# Reading an antibody interface on a MADF domain, one swap at a time

Target, a MADF domain-containing protein from Coccinellidae (the ladybird beetles): MELNGKQVLVLIDLYQERRLLWDSSDSQHKLKNQRHDSLTEIAVSFEVDKNEIERKWKNFTSHFWREKKKEAETKRTWSGADEPYVSKWFAYQPINFLGDKNKPSKTQDSTKRK

Starting binder, the heavy-chain and light-chain variable domains of an antibody: VH: QVQLQESGAELVRPGASVKLSCKASGYTSTSYSFNWVKQRPGQGLEWIGNINLLLDTENYNQKFKDKATLTVDKSSNTAYIQLSSPTSEDSAVYYCTRRVRAPLYWGQGTTLTVSA VL: DIQLTQSPALMSASPGEKVTMTCSASSSVDNIYWYQQKPRSSPKPWIYLTSKLASGVPARFSGSGSGTSYSLTISSMEAEDAATYYCQQFNSYPKTFGGGTKLELK

A model of the two together, with the target as the first chain:
């Protein structure tokens, strides 16, 4: 399954709406049945195999943490004329809720219930 | 609330191509595909295929690959199924379906009769 | 292709009886969807995601199962429950339906 940039952003939004899938402090985070149902809803929206959705998500989260590590390393060692690393990955900001302890509610609300 | 309005019943001669329609209205923001389902009188349900508007893909049951052509007019939110070279085996009710979150919702069905 | 086999094909129940029908998949699926169809009517969503009741479905209905084995249960048969019930899978193309279980009032 290959996704273009728009489709990637839709997938990220669908995951973000389902806090139990990415927030280890969520009370349902470790509940196998609840995770199964949430992932199935996403897979049904794309009409693809749940395993393909999970594989794409794993790739995105691995990419995010690599970019986050680069950012953090230059921030720690930055002095003088060097500029901090800024990710050029188009999904870095959309997926940044993985790194934020606060509730990621953009302007909010929730993709949202409007 | 998604509403699916299918076109009216059709009576066609064998071989005369026919195109059925399904207009969706109401809720559309999380509904990404139109599916078509065939049911012959007194028989079960057969999935014909879908158009996935999120992925821009079309998927067909192999049984219907040379019989049915699925299209969508995005501006009117209307799905179409065109049946080529109809025979008496194509006489059936044709349903369109669309997902509202997880459940599929069904149109009222279009009866196609292919007469001799 | 994932084939769905519904059993029994035909059954009868008296008011108040417990009814159980099954849907078996030829290979593992994530979820099964159930539809109720009455004569001359389109199918209606009945149970989705294996166990969740669609809007307006009475609480006497339940769904369960996993892997290749799923069921629909009516705790106490009522006259209006007489219908044909179909199961469906969305796991893979082609999407497929079971052959149906026709439930009649005895």
């Amino acid at each position: 399954m290959e996704l273009n940039g728009k489709q990637v952003l839709v997938l990220i939004d669908l995951y973000q709406e389902r806090r139990l899938l990415w927030d280890s402090s969520d009370s349902q985070h470790k509940l196998k049945n609840q995770r199964h149902d949430s992932l199935t809803e996403i897979a049904v929206s794309f009409e693809v195999d749940k395993n393909e959705i999970e594989r794409k998500w794993k790739n995105f989260t691995s990419h995010f943490w690599r970019e986050k590590k680069k950012e953090a390393e230059t921030k720690r060692t930055w002095s003088g004329a060097d500029e901090p690393y800024v990710s050029k990955w188009f999904a870095y900001q959309p997926i940044n809720f993985l790194g934020d302890k606060n509730k990621p509610s953009k302007t909010q609300d929730s993709t949202k219930r409007k | 609330q998604v509403q699916l309005q299918e076109s009216g019943a059709e009576l066609v001669r064998p071989g005369a191509s026919v195109k059925l329609s399904c207009k969706a209205s109401g809720y559309t923001s999380t509904s990404y595909s139109f599916n078509w389902v065939k049911q012959r009188p007194g028989q079960g349900l057969e999935w014909i295929g879908n158009i996935n508007l999120l992925l821009d893909t079309e998927n067909y049951n192999q049984k219907f690959k040379d019989k049915a052509t699925l299209t969508v007019d995005k501006s009117s939110n209307t799905a179409y199924i065109q049946l080529s070279s109809p025979t008496s085996e194509d006489s059936a009710v044709y349903y369109c379906t669309r997902r509202v979150r997880a459940p599929l919702y069904w149109g009222q069905g279009t009866t196609l009769t292919v007469s001799a | 292709d994932i084939q769905l086999t519904q059993s029994p094909a035909l059954m009868s129940a008296s008011p108040g009886e417990k009814v159980t029908m099954t849907c078996s998949a030829s290979s593992s699926v994530d979820n099964i969807y159930w539809y109720q169809q009455k004569p001359r009517s389109s199918p209606k969503p009945w149970i989705y995601l294996t166990s969740k009741l669609a809007s307006g479905v009475p609480a006497r209905f339940s769904g369960s199962g996993s892997g290749t084995s799923y069921s629909l249960t009516i705790s106490s048969m009522e006259a209006e429950d007489a219908a044909t019930y179909y199961c469906q899978q969305f796991n893979s193309y082609p999407k497929t339906f079971g052959g149906g279980t026709k439930l009649e009032l005895k």

Residues are numbered sequentially along each chain as shown.

The binder sits on a mostly helical part of the target. Target residues Q7, V10, V44 and F46 offer largely nonpolar contact, T40 and S45 are small and polar, and H36, E41, E47 and K50 add polar or charged groups. E47, in a loop, is the busiest: heavy-chain S33 and N50 and light-chain Y93 hydrogen-bond to it, and heavy-chain R99 forms a salt bridge with it. Heavy-chain L54 and L55 cover Q7 and F46, while light-chain D30, N31 and L49 reach H36, K50, T40 and E41.

Nothing here is measured in a laboratory: the structures are modelled, and each effect is called from a prediction model's own score for the interface. The starting binder is the first current lead, and each variant is built on the lead of its moment.

## Variant 1

Had heavy-chain S33R and light-chain D30P and Y93F been chosen, would the binder be predicted to hold the target more firmly? S33 hydrogen-bonds to E47. D30 makes a backbone hydrogen bond to H36 and rests against H36 and K50. Y93 hydrogen-bonds to E47 and to its backbone.

No, less firmly, by prediction, so the current lead stays. The model gives no dependable placement for the new side chains, so their contacts can't be read. Arginine's bulk at a position held by small serine may be part of the trouble.

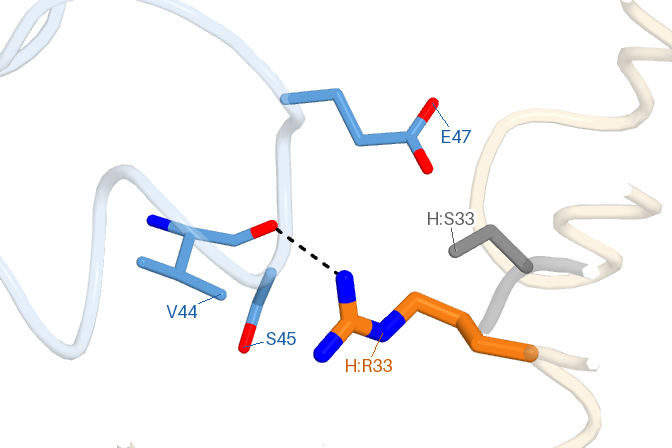
Close-up of heavy-chain S33R near target residues V44, S45 and E47, with the old side chain gray, the new one orange and the target blue. Only one of the repeated predictions is pictured each time, with dashes for its possible hydrogen bonds; a bond that most other predictions lack is treated as absent in the text.

## Variant 2

Does the variant with heavy-chain T30P and light-chain K95Y gain or lose predicted affinity against the current lead? T30 has no steady contact with the target, and K95 only grazes E47.

It gains, and by a large predicted margin, so it becomes the current lead. P30 now rests against V10, while Y95 hydrogen-bonds to the backbone of E47 and lies against that residue. Elsewhere, heavy-chain N35 gains a hydrogen bond to E47 and heavy-chain L55 reaches M1 and V48; light-chain N31 loses its hydrogen bond to T40, and L49 its contact there. Tyrosine's ring and hydroxyl probably help at E47, but the two swaps are not separated.

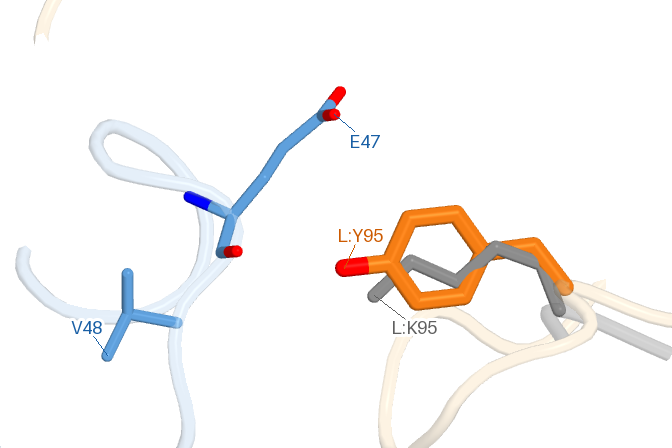
Close-up of light-chain K95Y near target residues E47 and V48.

## Variant 3

Is the variant with heavy-chain S31I and A102T and light-chain F90L predicted to bind more tightly or more loosely than the current lead? S31 touches nothing steadily, A102 skims E41, V44 and S45, and F90 skims E47.

More loosely, by prediction, and the current lead stays. I31 is still without a contact and T102 still only skims E41 and V44, though L90 now rests against V44. Light-chain D30 and N31 regain contacts with H36 and T40, while heavy-chain P30 loses V10, N35 loses E47 and L55 loses V48. Those losses may outweigh the gains; which swap causes them is unresolved.

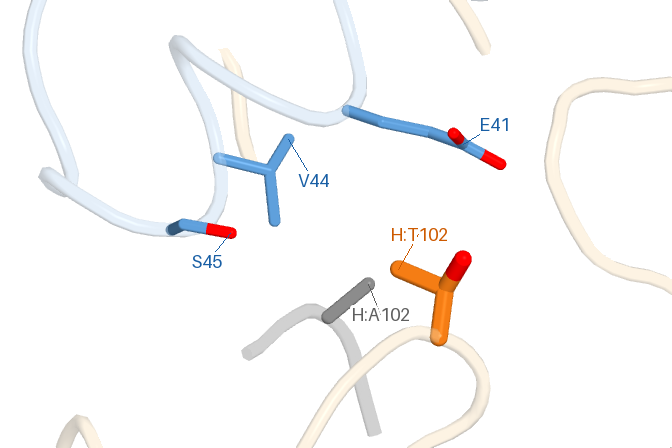
Close-up of heavy-chain A102T near target residues E41, V44 and S45.

## Variant 4

Should the variant with heavy-chain S31I, R99L and A102T be expected to bind worse than the current lead? S31 is idle and A102 makes only glancing contact. R99 lies against V44, S45 and E47 and forms a salt bridge with E47.

Yes, much worse in the prediction, so the current lead stays. L99 keeps only V44, I31 remains idle and T102 just grazes E41. Heavy-chain P30 and N35 lose V10 and E47, and N52 trades its hydrogen bond to the backbone of F46 for one to E47. Light-chain L49 and K52 move against D37. Uncharged leucine cannot pair with acidic E47, a likely part of the cost.

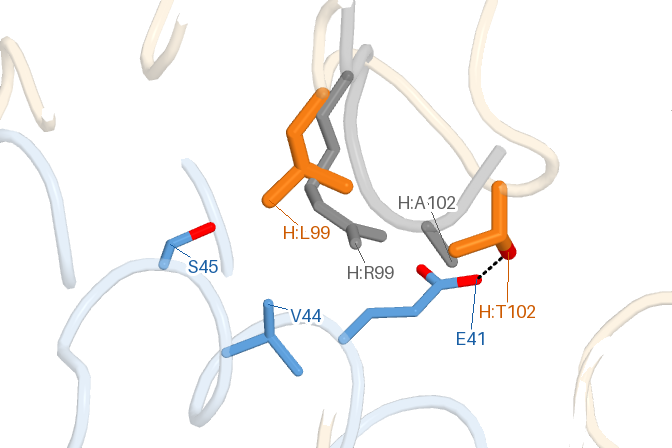
Close-up of heavy-chain R99L and A102T near target residues E41, V44 and S45, with the old binder laid onto the new pose.

## Variant 5

If heavy-chain S33Y and N52Y were introduced together, would the binder be predicted to grip the target more firmly? S33 hydrogen-bonds to E47, and N52 to the backbone of F46.

No, far less firmly, according to the model, and the current lead stays. Neither tyrosine is placed reliably enough to describe its contacts. Tyrosine is much larger than serine or asparagine, so crowding is a reasonable suspicion.

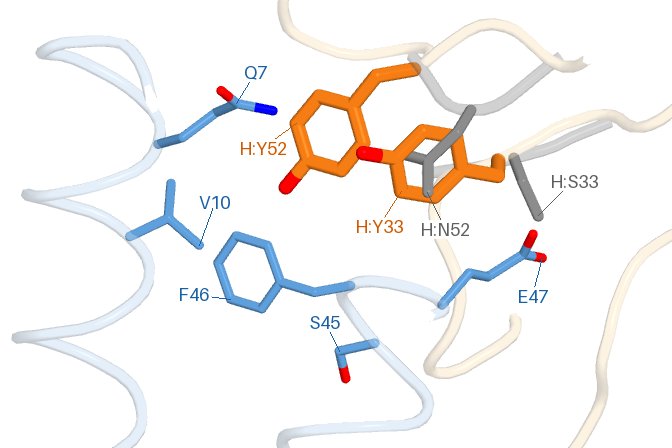
Close-up of heavy-chain S33Y and N52Y near target residues Q7, V10, S45, F46 and E47.

## Variant 6

Does the variant with heavy-chain S31I and A102T and light-chain N31A gain or lose predicted affinity? Heavy-chain S31 has no steady contact, A102 skims E41, V44 and S45, and light-chain N31 rests against T40.

Neither; predicted affinity is about the same, and the current lead stays. T102 now hydrogen-bonds to E41, while A31 merely grazes T40. Heavy-chain N52 adds a hydrogen bond to E47, light-chain D30 a backbone one to H36, and L49 reaches T40. Against that, heavy-chain P30, N35 and L55 lose V10, E47 and M1 respectively. Gains and losses may simply offset.

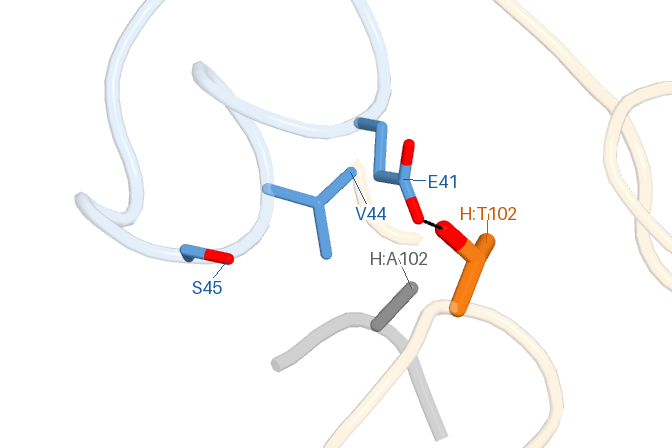
Close-up of heavy-chain A102T near target residues E41, V44 and S45.

## Variant 7

Would heavy-chain P30I, R101W and A102N be predicted to make the binder hold more tightly or more loosely than the current lead? P30 rests against V10. R101 forms a salt bridge with E17 but lies close to like-charged R18. A102 makes only light contact.

Much more loosely, by prediction, so the current lead stays. The model offers no trustworthy position for any of the new side chains. Tryptophan carries no charge to pair with E17, which may contribute, but the three swaps can't be told apart.

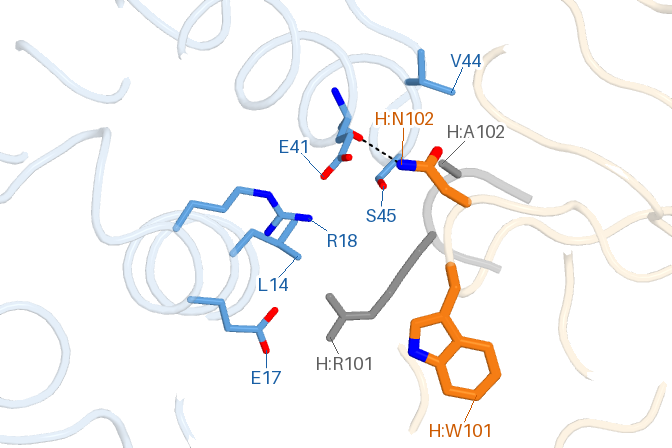
Close-up of heavy-chain R101W and A102N near target residues L14, E17, R18, E41, V44 and S45.

## Variant 8

Should heavy-chain E58L with light-chain Y93F be expected to bind worse than the current lead? E58 has no steady contact; Y93 hydrogen-bonds to the backbone of E47.

Yes, worse in the prediction, and the current lead stays. L58 is equally idle, and F93 only brushes E47. Heavy-chain P30, N35 and L55 also lose V10, E47 and V48 respectively. Phenylalanine lacks the hydroxyl that tyrosine can use for a hydrogen bond, a probable factor here.

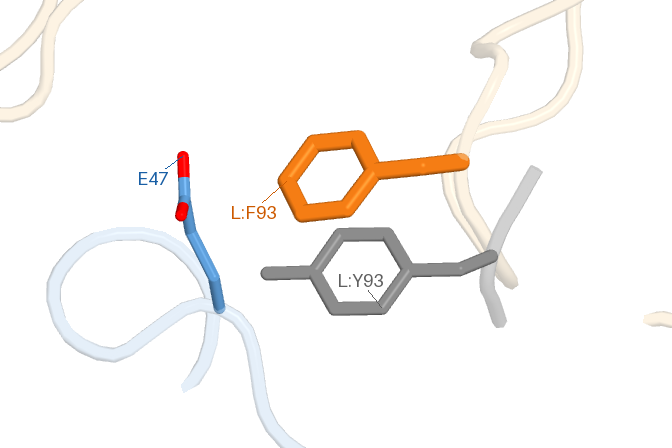
Close-up of light-chain Y93F near target residue E47.

## Variant 9

Suppose heavy-chain S33L and A102T join light-chain Y93W: is a firmer hold predicted? S33 hydrogen-bonds to E47, Y93 does so to that residue's backbone, and A102 skims E41, V44 and S45.

No, a far weaker one, by prediction, so the current lead stays. No new side chain has a position worth interpreting. Leucine is larger than serine and its side chain cannot hydrogen-bond, which may hurt beside E47.

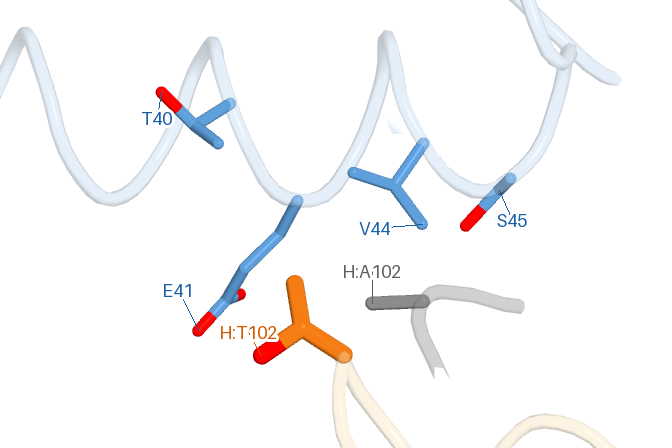
Close-up of heavy-chain A102T near target residues T40, E41, V44 and S45.

## Variant 10

Does pairing heavy-chain A102T with light-chain S92A raise or lower predicted affinity? A102 has only slight contact with E41, V44 and S45, and S92 has none that is steady.

It lowers it, in the model's estimate, and the current lead stays. T102 settles against E41 and A92 remains idle, but the whole pose shifts. Light-chain D30 gains H36 and L49 gains D37, while heavy-chain P30, N35 and L55 lose V10, E47 and M1. The contacts do not clearly explain the result.

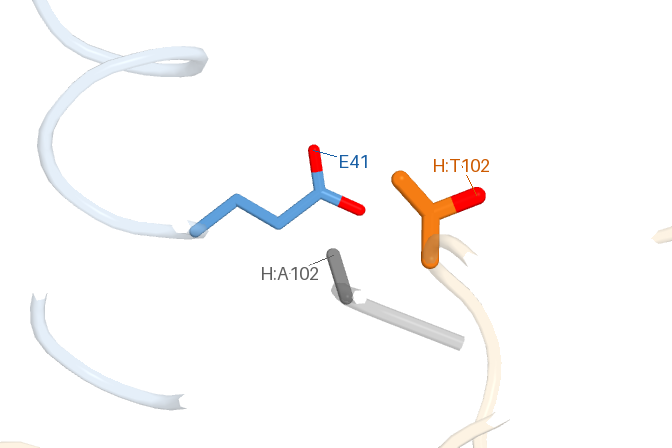
Close-up of heavy-chain A102T near target residue E41, with the old binder laid onto the new pose.

## Variant 11

Is the variant with light-chain N31A, F90L and Y93F predicted to bind more tightly or more loosely than the current lead? N31 rests against T40, F90 grazes E47, and Y93 hydrogen-bonds to the backbone of E47.

More tightly, by prediction, and it becomes the current lead. A31 only grazes T40, L90 lies against V44 and F93 against E47. Heavy-chain N52 gains a hydrogen bond to E47, light-chain D30 a backbone one to H36, and L49 a contact with T40; heavy-chain P30, N35 and L55 lose V10, E47 and V48. Nonpolar leucine suits nonpolar V44, which may help, but no single swap can claim the gain.

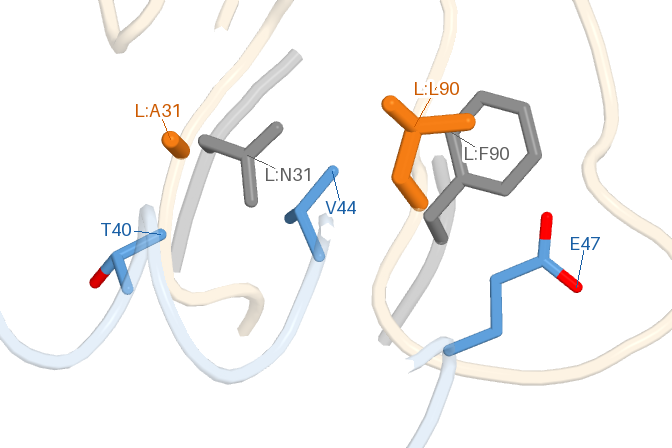
Close-up of light-chain N31A and F90L near target residues T40, V44 and E47.

## Variant 12

Should heavy-chain N35Y with light-chain F93K be expected to bind worse than the current lead? N35 just grazes E47, and F93 lies against it.

No, about the same in the prediction, so the current lead stays. Y35 now hydrogen-bonds to E47 and lies against it, and K93 keeps its contact there while adding a salt bridge. Why these additions bring no predicted gain is not evident from the contacts.

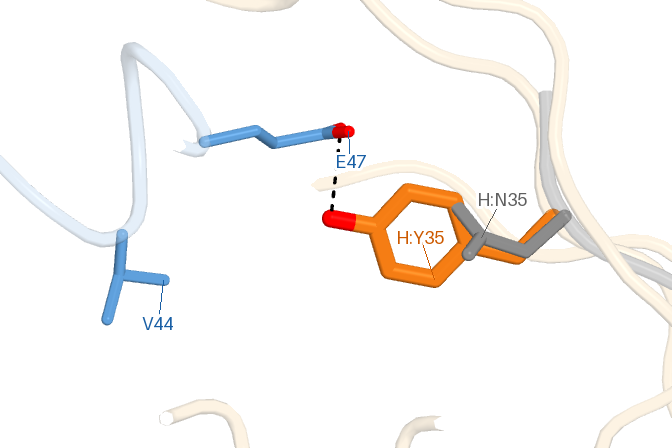
Close-up of heavy-chain N35Y near target residues V44 and E47.

## Variant 13

With heavy-chain R99L and V100D and light-chain F93Y in place, would the binder be predicted to hold on more firmly? In this lead R99 rests against V44 alone, without its earlier salt bridge. V100 is idle, and F93 lies against E47.

Yes, more firmly, by prediction, and this becomes the current lead. L99 covers V44 and S45, D100 has no steady contact, and Y93 both hydrogen-bonds to E47 and lies against it. The regained hydroxyl is a likely help, though the swaps arrive together.

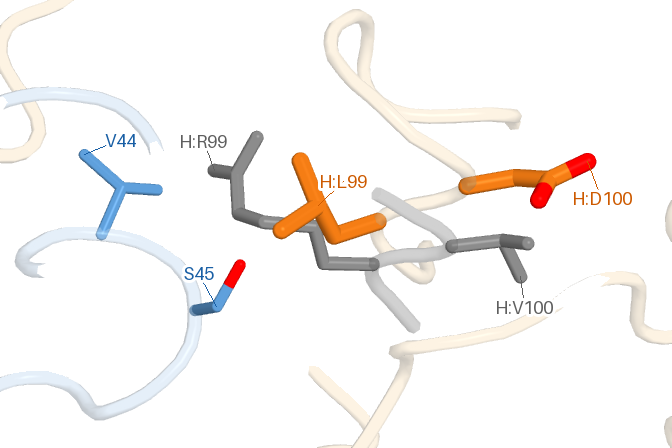
Close-up of heavy-chain R99L and V100D near target residues V44 and S45.

## Variant 14

Does the variant with heavy-chain S31I, F34Y and A102T gain or lose predicted affinity? S31 and F34 have no steady contact, and A102 skims E41.

It loses affinity, by prediction, and the current lead stays. I31 and Y34 are still idle. T102 hydrogen-bonds to E41 through both backbone and side chain, and D100 adds a backbone hydrogen bond to S45. However, heavy-chain L99 leaves V44 and S45, and light-chain D30 loses a salt bridge with K50. Those losses may outweigh the new hydrogen bonds.

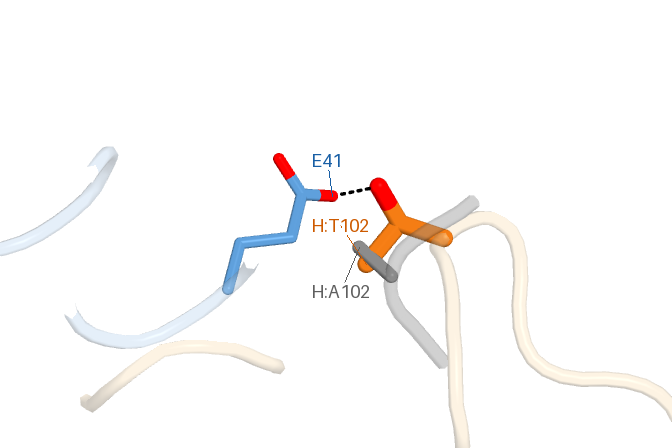
Close-up of heavy-chain A102T near target residue E41.

## Variant 15

Do heavy-chain L55I and light-chain Y33F and L49W make for tighter or looser predicted binding? L55 covers M1 and F46, Y33 skims T40 and V44, and L49 rests against T40 and E41.

Far looser, in the prediction, so the current lead stays. The new side chains have no reliable modelled positions. Tryptophan is much bulkier than leucine and may not fit at position 49, but the bundle hides each swap's share.

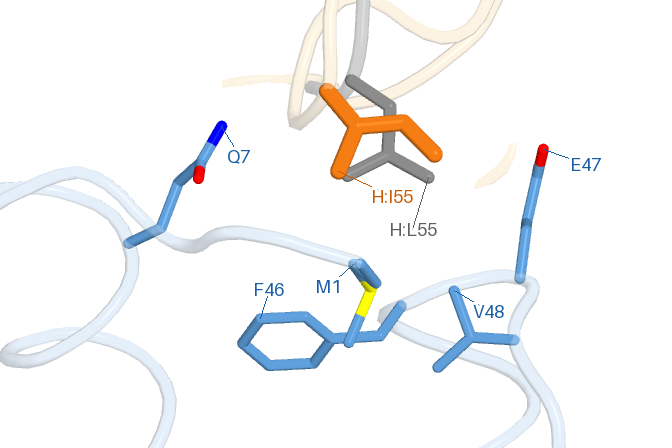
Close-up of heavy-chain L55I near target residues M1, Q7, F46, E47 and V48.

## Variant 16

Should heavy-chain N52D with light-chain L49I and Y93G be expected to bind worse than the current lead? N52 hydrogen-bonds to the backbone of F46, L49 rests against T40 and E41, and Y93 hydrogen-bonds to E47 and lies against it.

Yes, worse, by prediction, and the current lead stays. D52 sits against E47, I49 touches D37 and E41, and G93 touches nothing steadily, though light-chain Y95 gains a hydrogen bond to E47. Two negative charges, D52 and E47, probably repel each other.

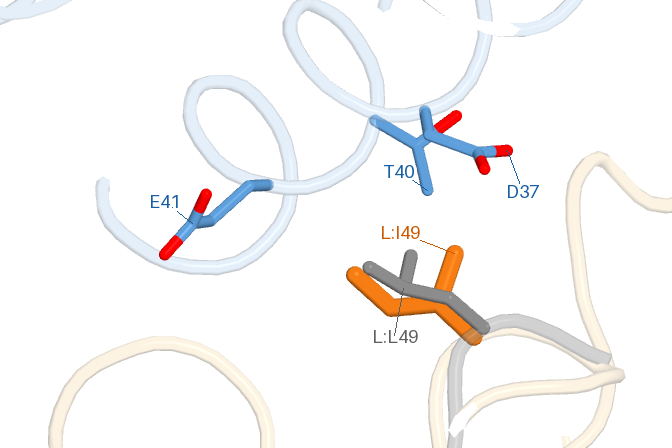
Close-up of light-chain L49I near target residues D37, T40 and E41.

## The final design

The overall best is the lead set by variant 13, predicted to bind far better than the starting binder. It carries heavy-chain T30P, R99L and V100D and light-chain N31A, F90L and K95Y; light-chain position 93 is tyrosine again.

Final binder, heavy and light chains: VH: QVQLQESGAELVRPGASVKLSCKASGYTSPSYSFNWVKQRPGQGLEWIGNINLLLDTENYNQKFKDKATLTVDKSSNTAYIQLSSPTSEDSAVYYCTRLDRAPLYWGQGTTLTVSA VL: DIQLTQSPALMSASPGEKVTMTCSASSSVDAIYWYQQKPRSSPKPWIYLTSKLASGVPARFSGSGSGTSYSLTISSMEAEDAATYYCQQLNSYPYTFGGGTKLELK

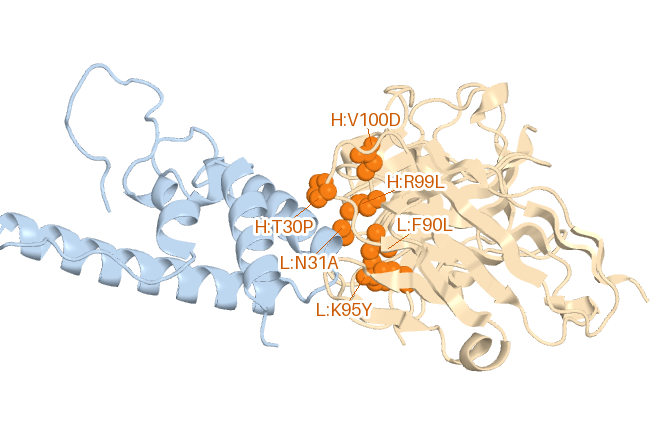
The whole final complex, with the target pale blue, the binder pale orange and side chains that differ from the start shown as orange spheres.

## What this target wants from a binder

The predictions favor small or medium polar side chains around E47. Heavy-chain S33 and N50 hydrogen-bond to it, and N52 reaches the backbone of F46. Every larger residue tried at 33, and both tyrosine and aspartate at 52, came in variants that fared worse, always alongside other swaps.

Light-chain tyrosines at 93 and 95 also suit E47, offering both a ring and a hydroxyl. Position 93 depends on its surroundings: phenylalanine appears in both better and worse variants, and lysine in one that breaks even.

Nonpolar side chains suit the surface around V10, V44 and F46: heavy-chain L54, L55 and L99, and light-chain L90. Context matters here too. Leucine at heavy-chain 99 accompanies a large loss when it replaces a salt-bridging arginine, and a gain once that bridge has gone. Light-chain L49 covers T40 and E41, and neither tryptophan nor isoleucine there came with a gain.

At the edge, opposite charges pair well in the model: light-chain D30 with K50, and K52 with D37.

The predictions advise against bulk at heavy-chain 33, added negative charge near E47, and reliance on heavy-chain A102T, which never accompanies an improvement even when it gains hydrogen bonds to E41. Because no swap was tried alone, each of these lessons remains an inference.